Q: The target is 3-hydroxyisobutyrate dehydrogenase from Strongyloidea.

Target sequence: MSTVGFIGLGNMGAHMARNLMKNGHKLVVYDINKTVLSTFKADGAEVAGCPAEVAEASKDIITMLPSSPHVKKAYGGDDGLLKGMQPGTLCIDSSTIDQTASIEVAEWCKKKQSTYVDAPVSGGVTGAQNATLTFMLGSGKCQKTFDRAAAIIRLMGKNVVNCGDVGAGQAAKICNNMLLAIEMAGVAETMNLGIK

Starting binder: GPYDGLPAMNNAQKLAFLKSRRQYIKDVYERLSKKIKSSKRKRKLKRSYERSSNALKQIIDILENDPNISFAEFIKKFLKVGADFMAQN

This is the structural model for those sequences.
Amino acid sequence: MSTVGFIGLGNMGAHMARNLMKNGHKLVVYDINKTVLSTFKADGAEVAGCPAEVAEASKDIITMLPSSPHVKKAYGGDDGLLKGMQPGTLCIDSSTIDQTASIEVAEWCKKKQSTYVDAPVSGGVTGAQNATLTFMLGSGKCQKTFDRAAAIIRLMGKNVVNCGDVGAGQAAKICNNMLLAIEMAGVAETMNLGIK
Amino acid sequence: GPYDGLPAMNNAQKLAFLKSRRQYIKDVYERLSKKIKSSKRKRKLKRSYERSSNALKQIIDILENDPNISFAEFIKKFLKVGADFMAQN
């Protein structure tokens, strides 16, 4: 099993990362929260000082961050992934962010002879804990890219879906959220009244 | 949630699932409508139900009109329905 870089160890990311470790991956991890890093170091992960160091130490990297600005900072910021990125790196970004942000970051990685795939998830914290997440990939037409990403992802989830070109994973996630909103609007009075 | 598995379904499965969710909101609406006494609340409930049912119908129609639609094309058409639905709030 290759070394996997993992950036973003919040509620979702921490469970995802621990599932990779349980299945035999060596991790190089980073998060701005030093407390969570200490717990991962105690569990056998290597702790990086910045995202660039994660990219120097690994060629398969997962990011799980809360917003488009966080992703852009982790990739293109000071000491960001791009500054340490090796040719042939695969970045799997499971963050839920704007489609345009994913496309932009993908172009940044391409300039480093590397590949970015958006891979947002559904299933919540319980799905992350139990490795039952659905991953919606913007992996494009390259079967080798999909297969490489899926080999890692299947340790964290039960469904891996190629949604189209980069950014299509974000679009699919938005559609799922819109379906939930449509249904919730239709039943909102039930919830307000407590009638089931 | 109930939609977590949707991306992994084929088009026939998606269609059946969406029809079942549309029936679900109809069933909820019919039960609540019988229990609500306020005419104002009944009208609000009816408007909310009709908006959601109509949006789901439009999404269902995408799949019925093109049973072999690619996921990418389905998403594009879906986003237009979703944008229209959100604009009516």

A: Every structure here is modeled, so each effect on binding is a prediction rather than a measurement.

Q: What does L6E do in the binder's first helix?

A: It is predicted to weaken binding. L6 lightly touches target N176 and L179, whereas the glutamate grazes target N159. The pose shifts, and binder Y3 loses its backbone hydrogen bond to N176 and its packing against target L179 and L180. A charge seems ill suited here, and the starting design remains the current lead.

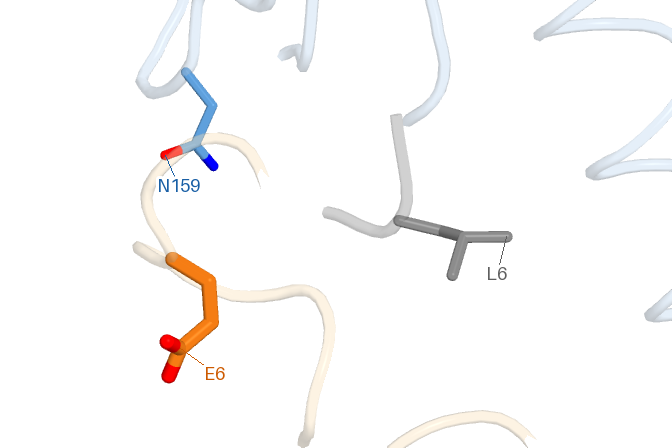
L6E near target N159, with the old binder laid onto the new pose, the old side chain in gray, the new one in orange and the target in blue. Each close-up shows one of several predicted models, with close polar atoms joined by dashes; the text follows the consensus of the predictions, so the two can differ.

Q: What about F71Y, in the fourth helix?

A: Predicted binding is about the same, so F71 stays. Either ring rests against target C163 and A172, and tyrosine also reaches V161 with no evident benefit.

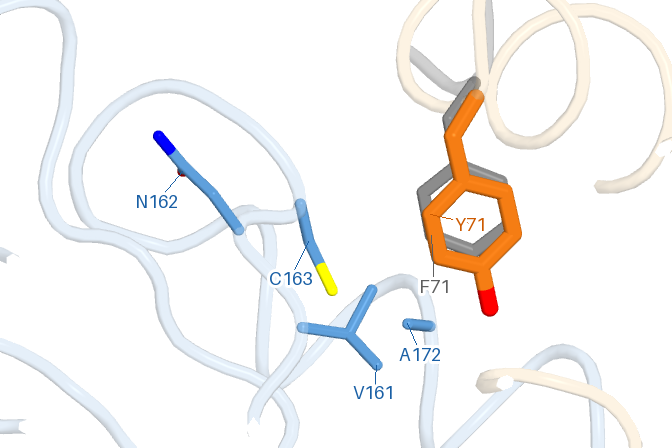
F71Y with target V161, C163 and A172.

Q: And F85W, farther along that helix?

A: This variant is predicted to bind more tightly and becomes the current lead. Tryptophan keeps the contacts with target I182 and A185 and adds A181, while binder S48 gains a hydrogen bond to the A185 backbone. The larger ring probably covers this nonpolar patch more fully.

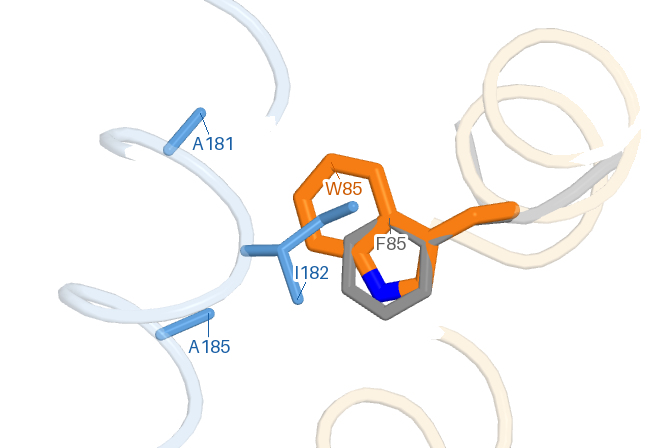
F85W with target A181, I182 and A185.

Q: How does S52N fare in the third helix?

A: Predicted binding is weaker, so serine stays. S52 lies against target I182 and hydrogen bonds to the backbone of I182 and G186. Asparagine only brushes that stretch, and the bond from binder S48 to target A185 disappears too. The site may be too cramped for a longer side chain.

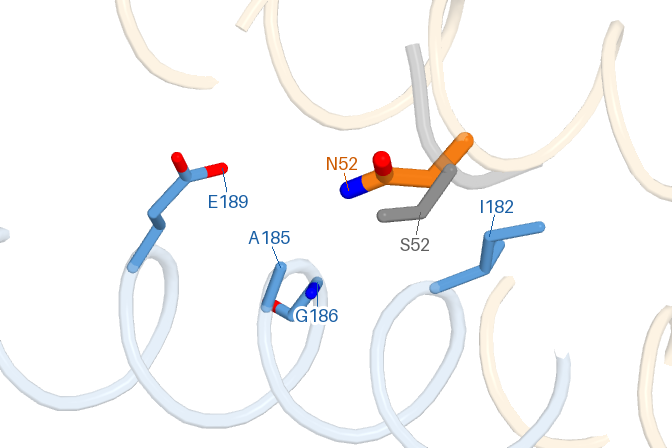
S52N with target I182, A185, G186 and E189.

Q: What happens with Y24R, in the second helix?

A: Predicted binding hardly changes, and the edit is not kept. Tyrosine's packing against target E183 and V187 gives way to a salt bridge with E183, so the ring appears dispensable.

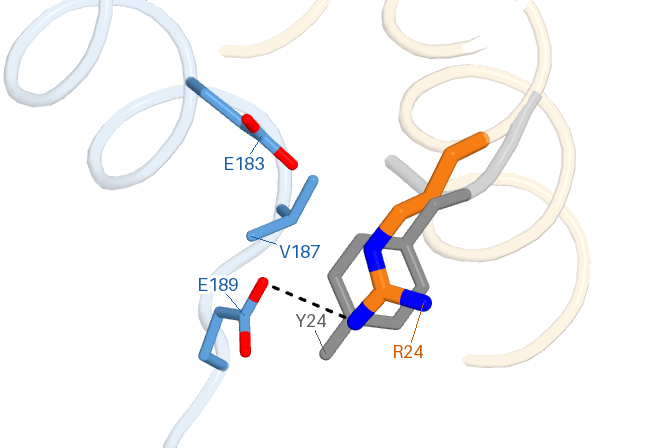
Y24R with target E183, V187 and E189.

Q: And nearby R21H?

A: It is predicted to weaken binding, so R21 remains. Arginine forms a salt bridge with target E183, while the shorter, mostly neutral histidine makes a hydrogen bond. Charge pairing from this position seems to matter.

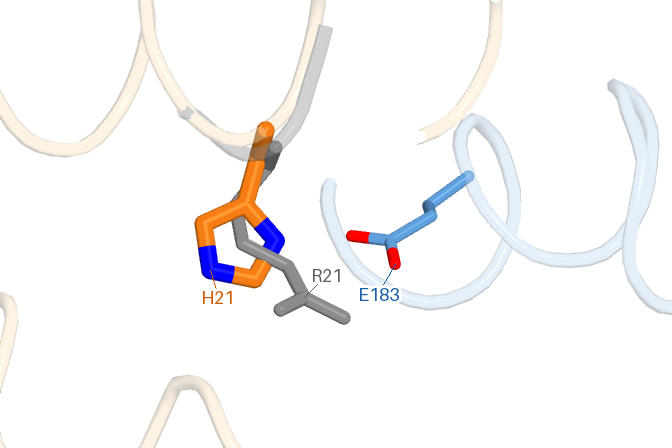
R21H with target E183.

Q: What does S48L do in the third helix?

A: The variant is predicted to bind more weakly and is set aside. Leucine leans against target E189 but has no hydroxyl to keep serine's hydrogen bond to the target A185 backbone. That bond is probably worth more than the new packing.

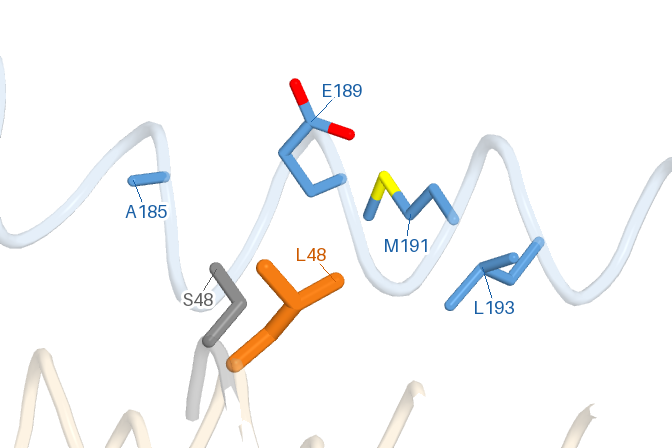
S48L with target A185, E189, M191 and L193.

Q: Back at position 52, what about S52E?

A: Predicted binding is far weaker, and the current lead stands. The binder cannot be placed reliably, so its new contacts are unknown. Plausibly, a long, charged side chain cannot fit where serine meets the backbone of target I182 and G186.

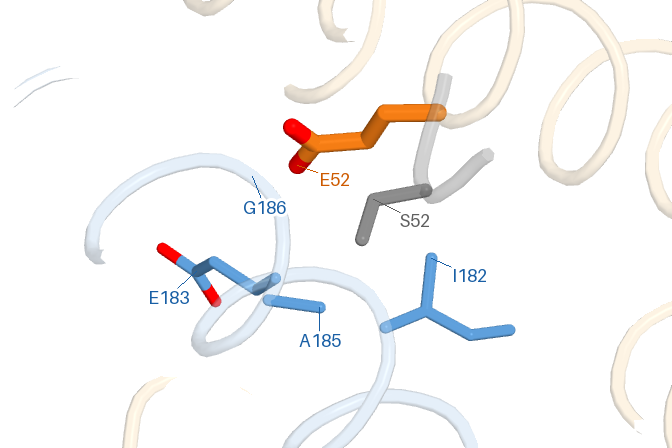
S52E with target I182, E183, A185 and G186.

Q: How does Y24K compare with the current lead?

A: It leaves predicted binding essentially unchanged, and Y24 stays. Lysine gives up the packing against target E183 and V187 and finds no lasting contact of its own, which suggests that position 24 contributes little.

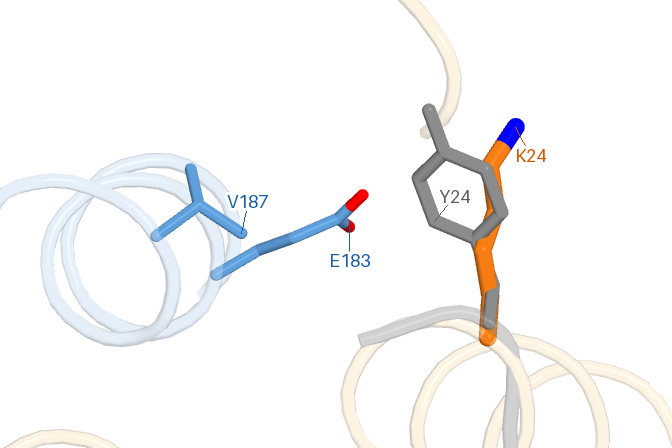
Y24K with target E183 and V187.

Q: What comes of L6N?

A: It is predicted to weaken binding and is dropped. Asparagine skims target V160 and V161 instead of N176 and L179. Binder Y3 loses its packing with target L180 and E183 and its hydrogen bond to E183. As with glutamate, a polar residue at position 6 appears to unsettle Y3.

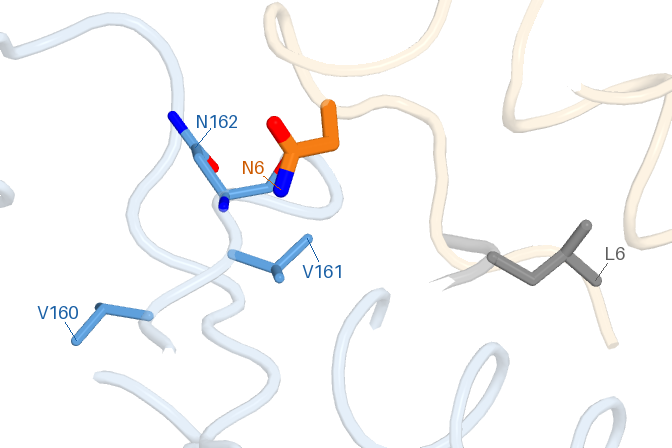
L6N with target V160, V161 and N162, the old binder laid onto the new pose.

Q: How does S52Y turn out?

A: The variant is predicted to bind far more weakly, so S52 is kept. Its modeled position is too uncertain to show what replaces serine's hydrogen bonds to target I182 and G186. Asparagine, glutamate and tyrosine differ in chemistry but are all larger than serine, which points to a lack of room.

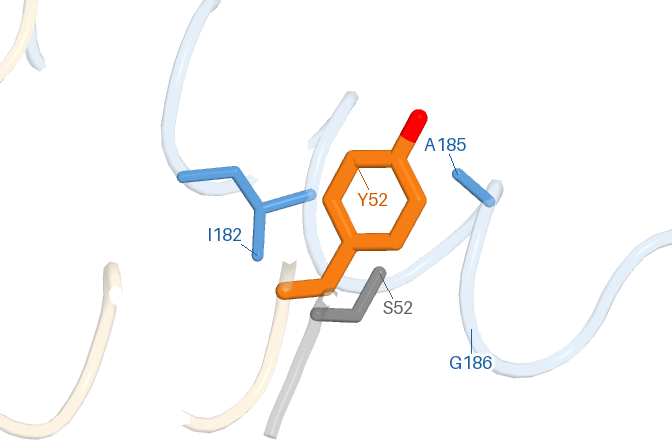
S52Y with target I182, A185 and G186.

Q: What about Y3W, in the first helix?

A: Predicted binding is weaker, so tyrosine stays. Both residues make a backbone hydrogen bond to target N176, lie against L179, L180 and E183, and hydrogen bond to E183. The contacts do not explain the difference.

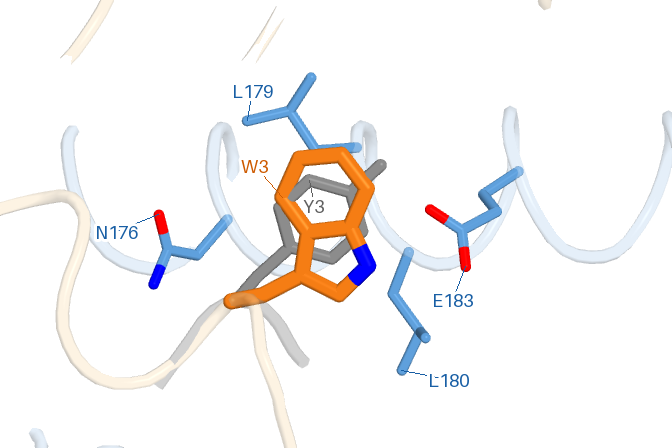
Y3W with target N176, L179, L180 and E183.

Q: And D4G, next door?

A: This variant is predicted to bind more weakly and is not kept. D4 sits against target S122 and makes a backbone hydrogen bond with T134, whereas glycine only grazes them. Binder Y3 also loses its bond to target N176, and binder P7 its contact with T134. Glycine's flexibility may loosen the whole segment.

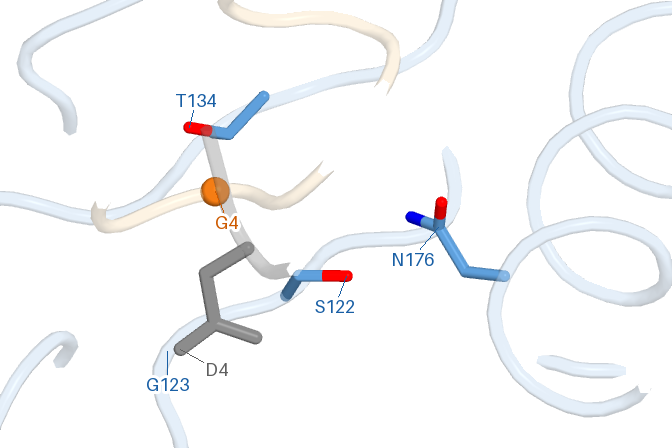
D4G with target S122, G123, T134 and N176.

Q: What does L6F do?

A: It is predicted to strengthen binding, and it joins F85W in the current lead. Phenylalanine settles against target L179, which leucine scarcely reaches. Together with the glutamate and asparagine variants, this suggests that position 6 favors a large nonpolar side chain.

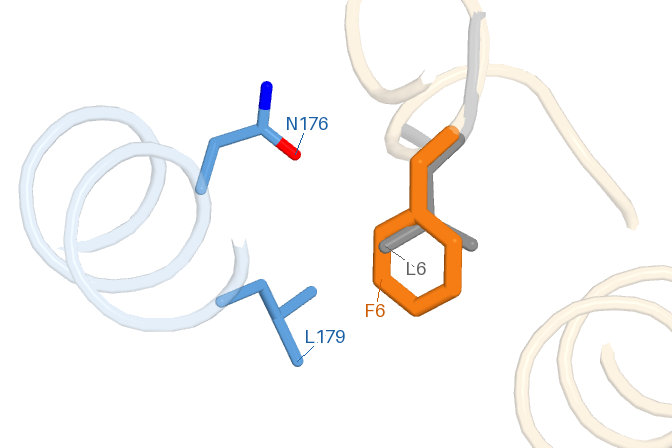
L6F with target N176 and L179.

Q: How about I75V, in the fourth helix?

A: Predicted binding holds level, so I75 stays. The smaller valine still contacts target A171, A172 and C175, which may be why it is tolerated. A new hydrogen bond from binder S48 to target E189 brings no clear gain.

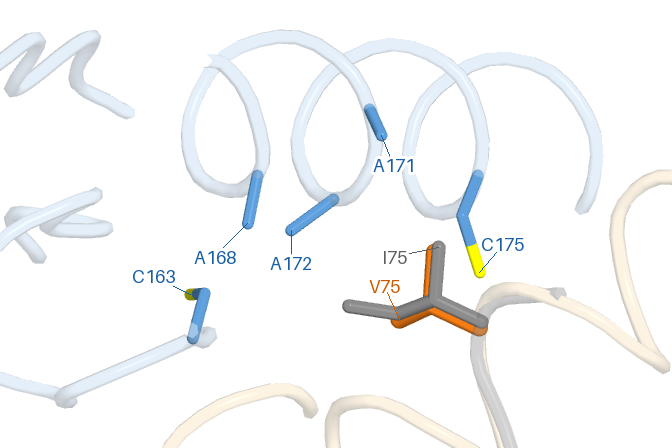
I75V with target A171, A172 and C175.

Q: And L79F, one turn along?

A: There is little change in predicted binding, and L79 is retained. Leucine contacts target C175 and M178, and phenylalanine adds A171 and I174, while binder M86 now meets M178. Wider contact alone does not seem to ensure a better design.

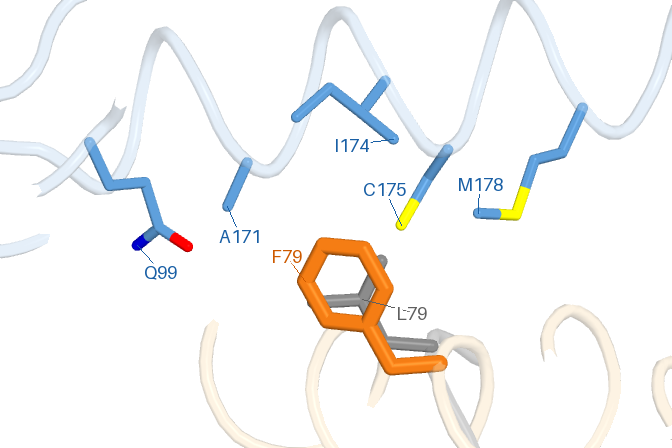
L79F with target A171, I174, C175 and M178.

Q: What happens when W85F restores the original residue?

A: The reversal is predicted to weaken binding, so W85 stays. Phenylalanine keeps target I182 and A185 but loses A181, although binder L79 picks up target I174. This supports the idea that tryptophan's extra reach is useful.

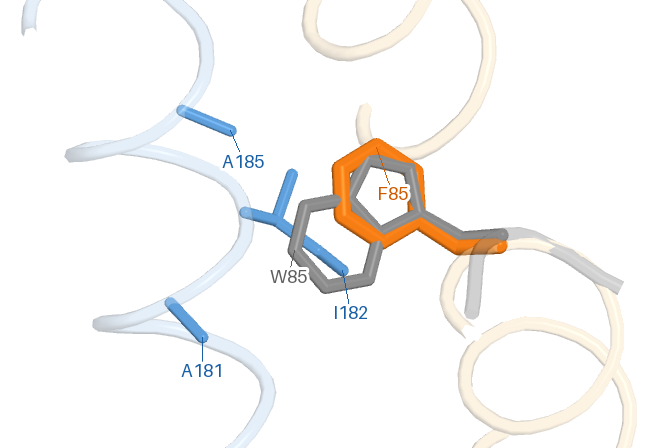
W85F with target A181, I182 and A185.

Q: What about F78A, also in the fourth helix?

A: This variant is predicted to bind more tightly and becomes the current lead. F78 lies against target C175, M178 and L179, while alanine only brushes C175 and M178. Binder R21, I59 and L79 gain packing with target E183, L179 and I174, respectively, while binder L18 loses target L179 and binder L79 loses target M178. Removing the ring may let the helices settle differently, but these mixed changes give no firm explanation.

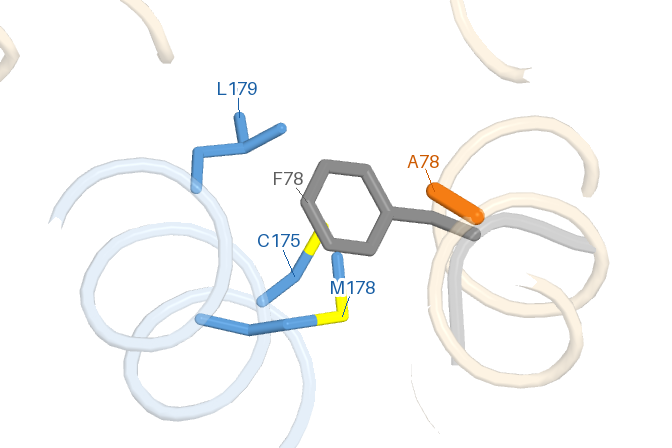
F78A with target C175, M178 and L179.

Q: Which design comes out best overall?

A: The one carrying L6F/F78A/F85W. It is predicted to bind far more tightly than the starting binder, and its interface is modeled with confidence.

Final binder: GPYDGFPAMNNAQKLAFLKSRRQYIKDVYERLSKKIKSSKRKRKLKRSYERSSNALKQIIDILENDPNISFAEFIKKALKVGADWMAQN

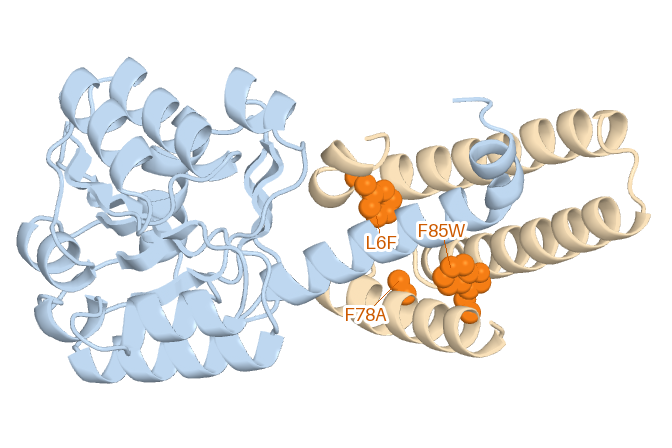
The final complex, with the target in pale blue, the binder in pale orange and the side chains changed by L6F/F78A/F85W as orange spheres.

Q: What does this target want from a binder?

A: The predictions favor nonpolar cover along the target's helical surface from A171 to T190, with a few well-placed polar contacts. On the binder, that means phenylalanine at position 6 against target L179 and tryptophan at 85 over target A181, I182 and A185. Bulk is not favored everywhere, since alanine does better than phenylalanine at 78.

For the polar contacts, the predictions favor small serines at binder positions 48 and 52, bonded to the target backbone, and arginine at 21, paired with target E183. Binder Y3 and D4 appear to anchor the first helix at target N176 and T134. Binder positions 71, 75 and 79 each tolerate a related side chain, and 24 accepts arginine or lysine.

The edits to avoid, going by the predictions, are polar residues at 6, glycine at 4, tryptophan at 3, histidine at 21, leucine at 48 and, above all, larger side chains at 52.